The target was a STAS/SEC14 domain-containing protein from Pontibacterium.

Target sequence: MALSSEFEEKDGYVIARISGVEALPNEYHEQVRLILAYCEATQCFNVLIDETEAHSCFTVKQEYELSSWLLSNPLMVKMKRIAWIGKQDKYERAKVFEGFTRIQDIDFHVFRRREGAERWLRGGSR

Starting nanobody, numbered sequentially along the chain: DVQLVESGGGLVQPGGSLRLSCAASESIFRGNSMAWYRQGPGEQRELVAVITVGGGTPYADSVKGRFTISRDNAKNMVYLLMSNLRPEDTAVYYCNRNRAAPWGQGTQVTVSS

A model of the two together, with the target as the first chain:
Amino acid sequence: MALSSEFEEKDGYVIARISGVEALPNEYHEQVRLILAYCEATQCFNVLIDETEAHSCFTVKQEYELSSWLLSNPLMVKMKRIAWIGKQDKYERAKVFEGFTRIQDIDFHVFRRREGAERWLRGGSR
Amino acid sequence: DVQLVESGGGLVQPGGSLRLSCAASESIFRGNSMAWYRQGPGEQRELVAVITVGGGTPYADSVKGRFTISRDNAKNMVYLLMSNLRPEDTAVYYCNRNRAAPWGQGTQVTVSS
């Protein structure tokens, strides 16, 4: 099942709900481009990335390469708060990525539940 | 200096179709993602669809599967094909590169039985 995405604008943040199976780097690249384009079109750069219905088939090396590609993207400088929620089997890798973003001064955080993520995106504490 | 001109709106019955057109100045269009927005009575202007320079088309959940955005880069035109229209799609439709000025006059779409 290929990747699919749904977008919803809330007051002060965008939700990108990702579903399906991600097996090719091109699918990752395109999904990022769609999220960034939606943020630009709304002029809203707080985003919840909801991957709870998504599955990734990437190796650890591929995930590292894709993360490096993302962090080098010049549009990332426009992003404000980025919240991520997803499946348990991706949580640990997402937490590692979260650590890398702190070195890059990127406000990315992994959450267990949507409620906490949305509260943070509206300006609350983590 | 007219920068954005929307057209193609009208009165249509539920379930009907319309094709909106947008002529954009080169300065707004060239090298940019383009989008359609709509504003219903008493509402804020909301994003409907985006088309990226590379051809990606993210849609608002409320219109996904019913609307198709496209662009003609040679003519600086953006289009919105609207199918299976519903009364809640009634709004003035605007095109732009993002949610900032300038704005055109928009084109009215009215869906009523």

All structures were modelled, and every effect on binding is a computed judgement of the predicted interface rather than a measurement.

## Mutant 1: N98T

Computed binding went down sharply with N98T in CDR3. The binder's Asn98 had rested against the target's Gln43, whereas the threonine mutant could not be placed reliably. A shorter, branched side chain may have been a poor substitute for the amide.

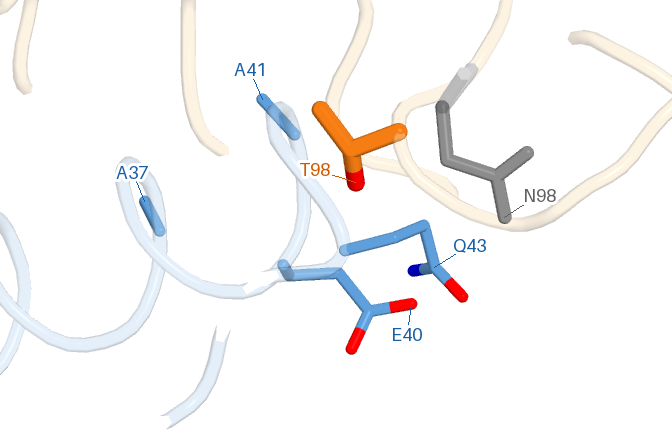
N98T overlaid on the earlier pose near target Ala37, Glu40, Ala41 and Gln43, with the old side chain gray, the new one orange and target residues blue. In every panel, a dashed line is a polar contact in that particular model; the discussion ignores those that don't recur across predictions.

## Mutant 2: Y59H

Y59H in CDR2 was computed to be favorable, and this mutant became the incumbent. Tyr59 had only grazed the target's Phe7 and Tyr38, and His59 grazed Phe7 alone, so the benefit was probably indirect. The binder's Val50 gained contact with target Ala37, and its Asn98 formed a hydrogen bond to target Glu40. Framework Lys64 lost its hydrogen bonds to target Ser4 and Ser5.

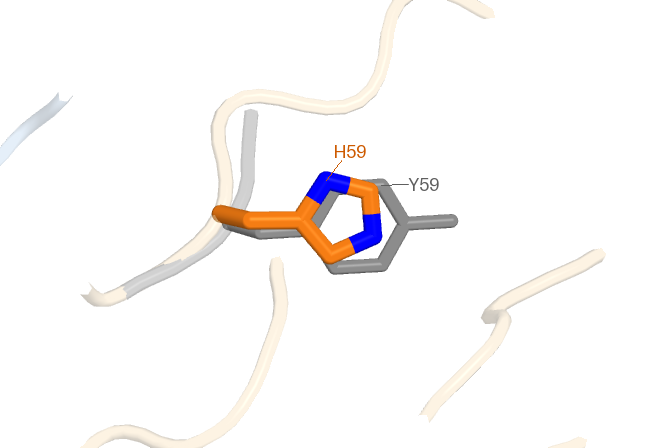
Y59H, with no target residue near enough to be drawn.

## Mutant 3: T52L, P58Y, H59M

Together, the CDR2 edits T52L, P58Y and H59M lowered computed binding. The nanobody adopted a different pose, with Leu52 against the target's Tyr38, Ala41 and Thr42 and Met59 making no stable contact. Pro58 had covered target Phe7, Leu34 and Tyr38, but Tyr58 lay against Ala37 and Glu40 instead. The ring may have been too large for the original hydrophobic patch, although no edit was tested alone.

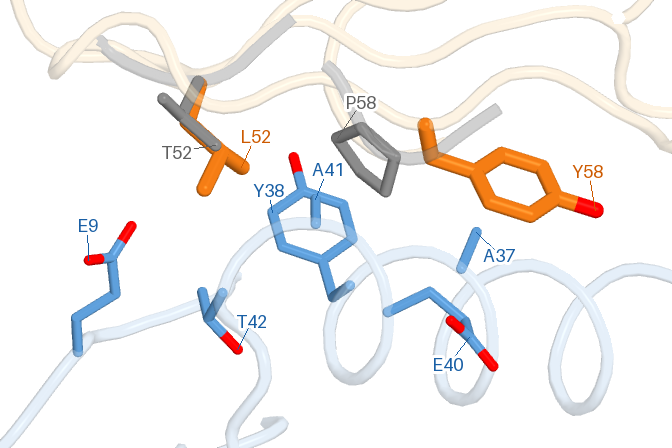
T52L and P58Y near target Ala37, Tyr38, Glu40, Ala41 and Thr42, with the old binder overlaid on the new pose.

## Mutant 4: S33T, A35D, R99F

Combining S33T and A35D in CDR1 with R99F in CDR3 was computed to be strongly unfavorable. No reliable pose emerged. Arg99 had formed a salt bridge with the target's Glu9 and a backbone hydrogen bond with its Ala41. Phenylalanine could not supply that charge, and Asp35 introduced a carboxylate where alanine had lain near nonpolar Ala41. Either could have contributed.

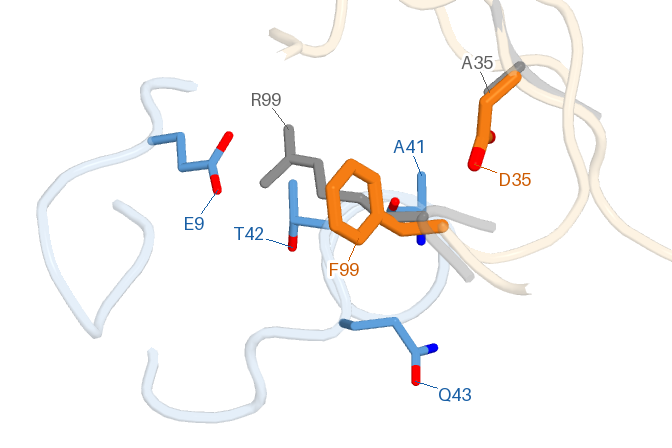
R99F and A35D overlaid on the earlier pose near target Glu9, Ala41, Thr42 and Gln43.

## Mutant 5: V50I, T57S, P58I

Computed binding went up with V50I, T57S and P58I in CDR2, which joined Y59H in the incumbent. Ile50 added the target's Tyr38 to valine's contacts with Ala37 and Ala41. Ile58 retained proline's partners, Phe7, Leu34 and Tyr38, while Ser57 remained at the edge of Leu34. The isoleucines plausibly filled this hydrophobic surface more completely.

Elsewhere, the binder's Arg97 gained a salt bridge to target Glu40, and its Leu47 lost contact with Ala41. Framework Asp61 gave up a backbone hydrogen bond to target Phe7 but also escaped the like charge of Glu8. The three edits shared the credit.

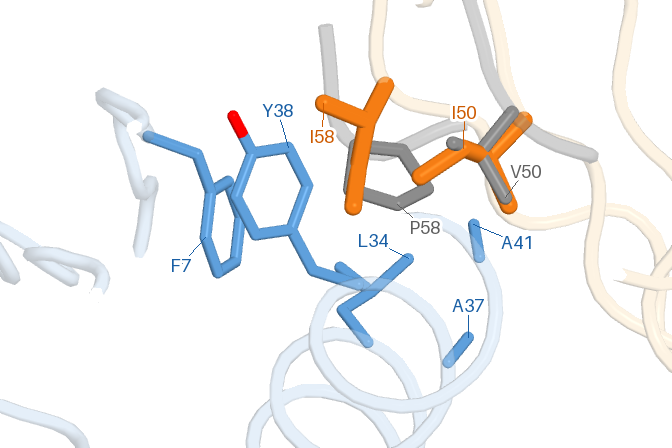
P58I and V50I beside target Phe7, Leu34, Ala37, Tyr38 and Ala41.

## Mutant 6: S57L

S57L in CDR2 caused a large fall in computed binding. Ser57 had made only marginal contact with the target's Leu34, yet leucine left the nanobody without a dependable pose. The contacts did not explain so large an effect.

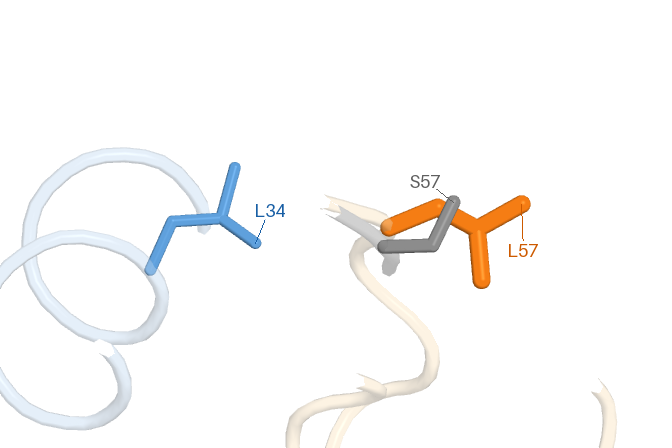
S57L overlaid on the earlier pose near target Leu34.

## Mutant 7: S33Y

The CDR1 edit S33Y was computed to be highly unfavorable. Serine had just reached the target's Ala37, whereas tyrosine lay against Ala37, Glu40 and Ala41 and hydrogen-bonded to the Ala41 backbone. However, the salt bridge from binder Arg97 to Glu40 disappeared. The ring may have displaced an interaction worth more than those it added.

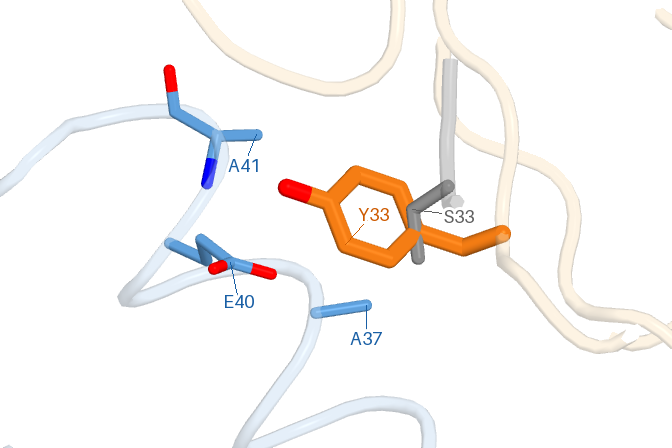
S33Y beside target Ala37, Glu40 and Ala41.

## Mutant 8: G56D, S57A, I58P

With G56D, S57A and I58P in CDR2, computed binding dropped steeply. The mutant had no trustworthy pose. Gly56 had been near the target's Glu30 and Leu34, so aspartate risked charge repulsion as well as restricting the loop backbone. Proline also removed the isoleucine that had covered target Phe7, Leu34 and Tyr38. These effects could not be separated.

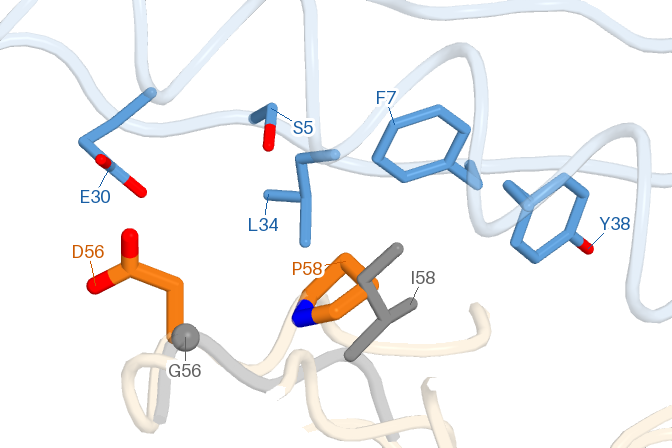
I58P and G56D near target Phe7, Glu30, Leu34 and Tyr38.

## Mutant 9: S33W, I58W, R99V

S33W, I58W and R99V, one in each CDR, left computed binding about level, and the incumbent was retained. The pose, however, changed. Trp33 took over the target's Phe7, Leu34 and Tyr38 from Ile58 and hydrogen-bonded to its Ser5 backbone. Trp58 moved to target Ala37, Glu40 and Ala41, while Val99 met Glu30 and Leu34. New packing may have offset the loss of the salt bridge between Arg99 and target Glu9.

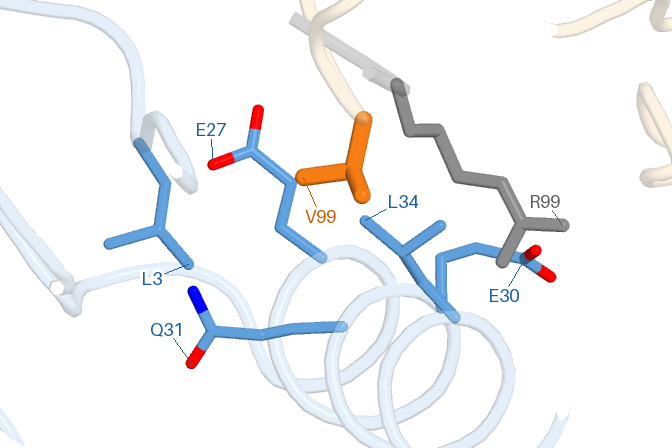
R99V near target Leu3, Glu27, Glu30, Gln31 and Leu34, with the old binder overlaid on the new pose.

## Mutant 10: A35I, S57Q, I58V

A35I in CDR1, with S57Q and I58V in CDR2, sent computed binding far down. Ile35 pressed more closely on the target's Ala41 and Gln57 still skimmed Leu34, but the shorter Val58 no longer packed against that leucine. The binder's Gly56 backbone gained a hydrogen bond to target Glu30, while Arg97 and Asn98 both lost their hold on Glu40. Thinner packing and the loss of these polar links probably outweighed the gains.

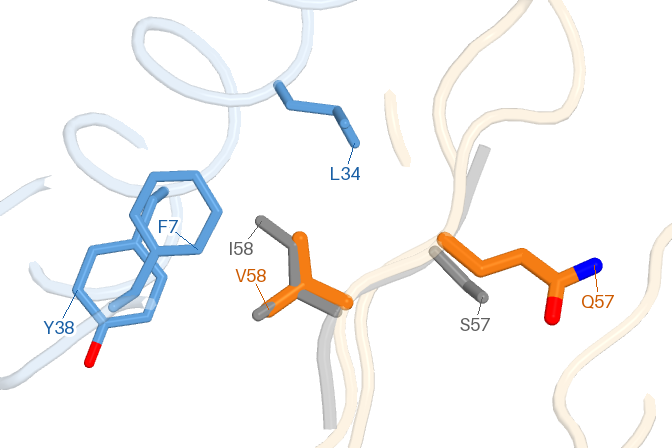
I58V and S57Q beside target Phe7, Leu34 and Tyr38.

## Mutant 11: S33V, I58D, R99Q

The combination of S33V, I58D and R99Q across the three CDRs was computed to be very unfavorable. In an altered pose, Val33 met the target's Tyr38, and Gln99 lay against Gln31 with no salt bridge to Glu9. Asp58 left the hydrophobic patch for target Ala37, Ala41 and the like-charged Glu40. Removing a positive charge and adding a negative one probably suited this acidic face poorly.

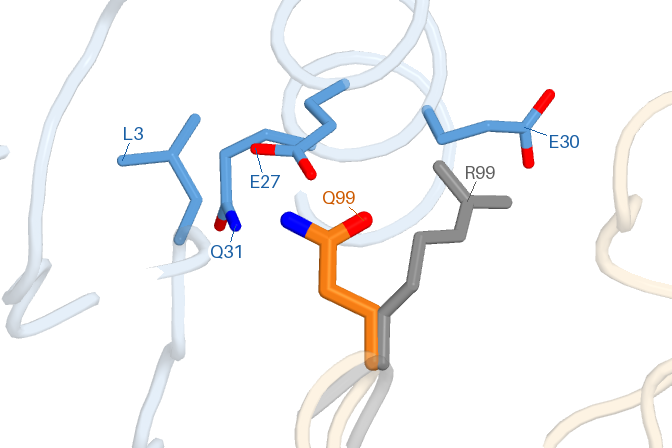
R99Q near target Leu3, Glu27, Glu30 and Gln31, with the old binder overlaid on the new pose.

## Mutant 12: R99K

Computed binding declined with R99K in CDR3. Lysine kept the charge but lost both the salt bridge to the target's Glu9 and the backbone hydrogen bond to its Ala41, only brushing Glu40 through Gln43. In this pose, arginine's longer reach and broad guanidinium group appeared to matter.

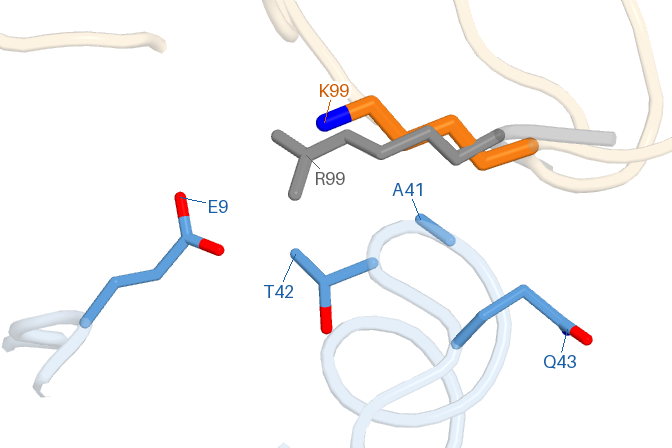
R99K beside target Glu9, Ala41, Thr42 and Gln43.

## Mutant 13: N98G

N98G in CDR3 reduced computed binding severely. Asn98 had hydrogen-bonded to the target's Glu40 and packed against Glu40 and Gln43. Glycine offered no side chain for either role and may have loosened the loop, and the mutant could not be positioned with confidence.

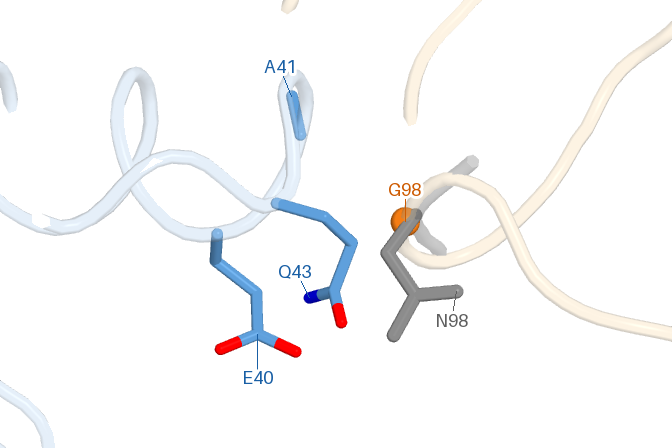
N98G overlaid on the earlier pose near target Glu40, Ala41 and Gln43.

## Mutant 14: I50V, G56D, I58P

I50V, G56D and I58P in CDR2 were jointly computed to be unfavorable. Val50 and Pro58 both lost contact with the target's Tyr38, and Asp56 sat near the like charge of its Glu30. The binder's Leu47 regained target Ala41, but Arg99 lost its backbone hydrogen bond there. Reduced coverage of Tyr38 and charge repulsion were both plausible causes.

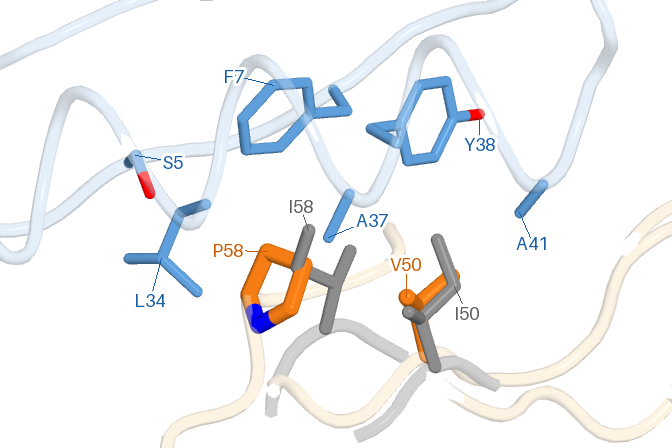
I58P and I50V beside target Phe7, Leu34, Ala37, Tyr38 and Ala41.

## Mutant 15: A100D

A100D in CDR3 raised computed binding and was carried into the incumbent. Ala100 had made no lasting contact, whereas Asp100 rested against the target's Gln43, and framework Leu47 again packed on target Ala41. The added polar side chain probably helped by extending the interface beside a neutral glutamine.

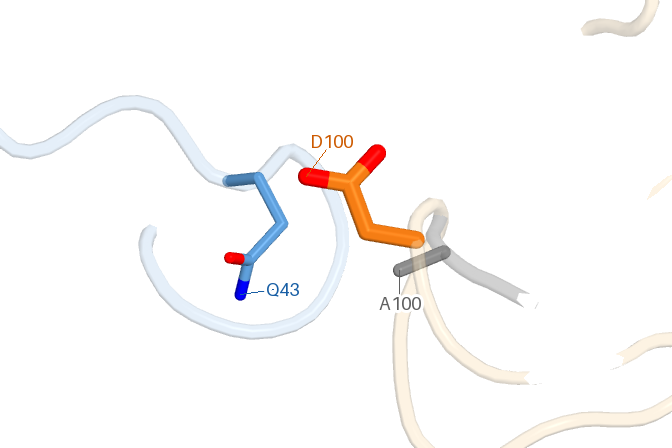
A100D beside target Gln43.

## Mutant 16: I50Y

Computed binding fell a long way with I50Y in CDR2. Ile50 had fitted against the target's Ala37, Tyr38 and Ala41, but tyrosine yielded no credible pose. A site that accommodated valine and isoleucine apparently lacked room for an aromatic ring.

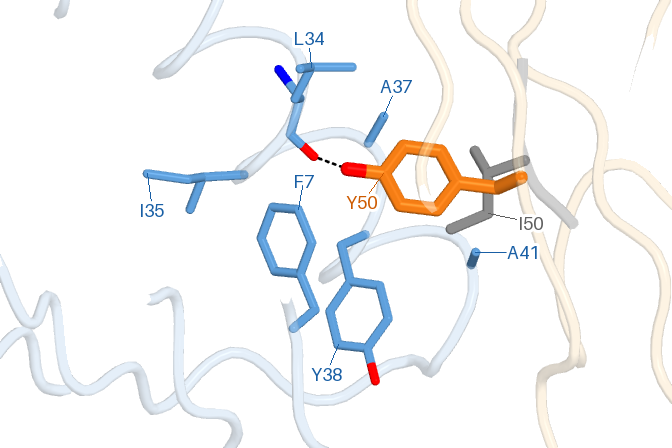
I50Y near target Phe7, Leu34, Ala37, Tyr38 and Ala41.

## Mutant 17: N98D

N98D in CDR3 was computed to be markedly unfavorable. Aspartate kept the contact with the target's Gln43 but replaced the hydrogen bond to Glu40 with a clash of like charges. The binder's Leu47 also lost target Ala41. Alongside the threonine and glycine results, this suggested a need for asparagine's shape together with its neutral, hydrogen-donating amide.

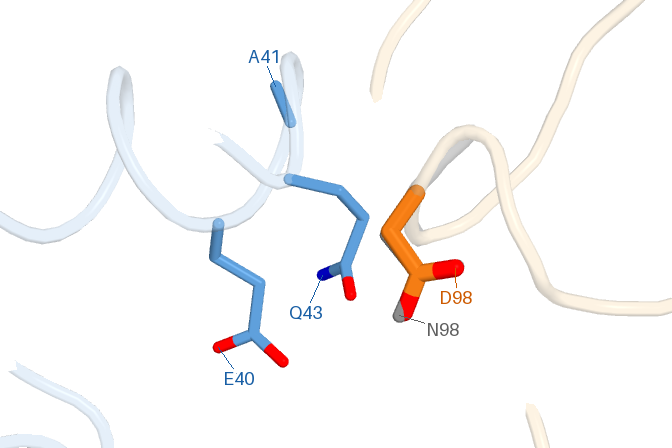
N98D beside target Glu40, Ala41 and Gln43.

## What the predictions favored

The best design was mutant 15, carrying V50I, T57S, P58I, Y59H and A100D. Its interface was modelled confidently, and its computed binding was far above that of the starting nanobody.

Final sequence: DVQLVESGGGLVQPGGSLRLSCAASESIFRGNSMAWYRQGPGEQRELVAIITVGGGSIHADSVKGRFTISRDNAKNMVYLLMSNLRPEDTAVYYCNRNRDAPWGQGTQVTVSS

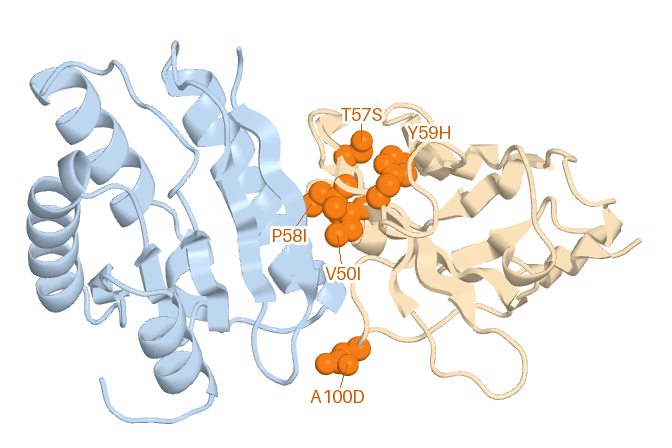
The final complex, with the target pale blue, the binder pale orange and side chains that differ from the start as orange spheres.

The predictions favored medium-sized aliphatic side chains over the target's Phe7, Leu34, Ala37, Tyr38 and Ala41, supplied by the binder's Leu47, Ile50 and Ile58. Framework Tyr37 added a hydrogen bond to the target's Ala41 backbone. Beside this patch, they favored precise polar partners in CDR3: Arg97 and Asn98 for target Glu40, Arg99 for Glu9 and the backbone of Ala41 and Thr42, and Asp100 for Gln43. His59 was preferred to tyrosine despite making little contact.

In this pose, the predictions argued for keeping binder positions 33 and 57 small and avoiding an aromatic ring at 50. They also argued against replacing Asn98 or Arg99, and against acidic side chains near the target's Glu40 or, less certainly, Glu30. Additional contacts were not computed to help when they came at the expense of the links to Glu40.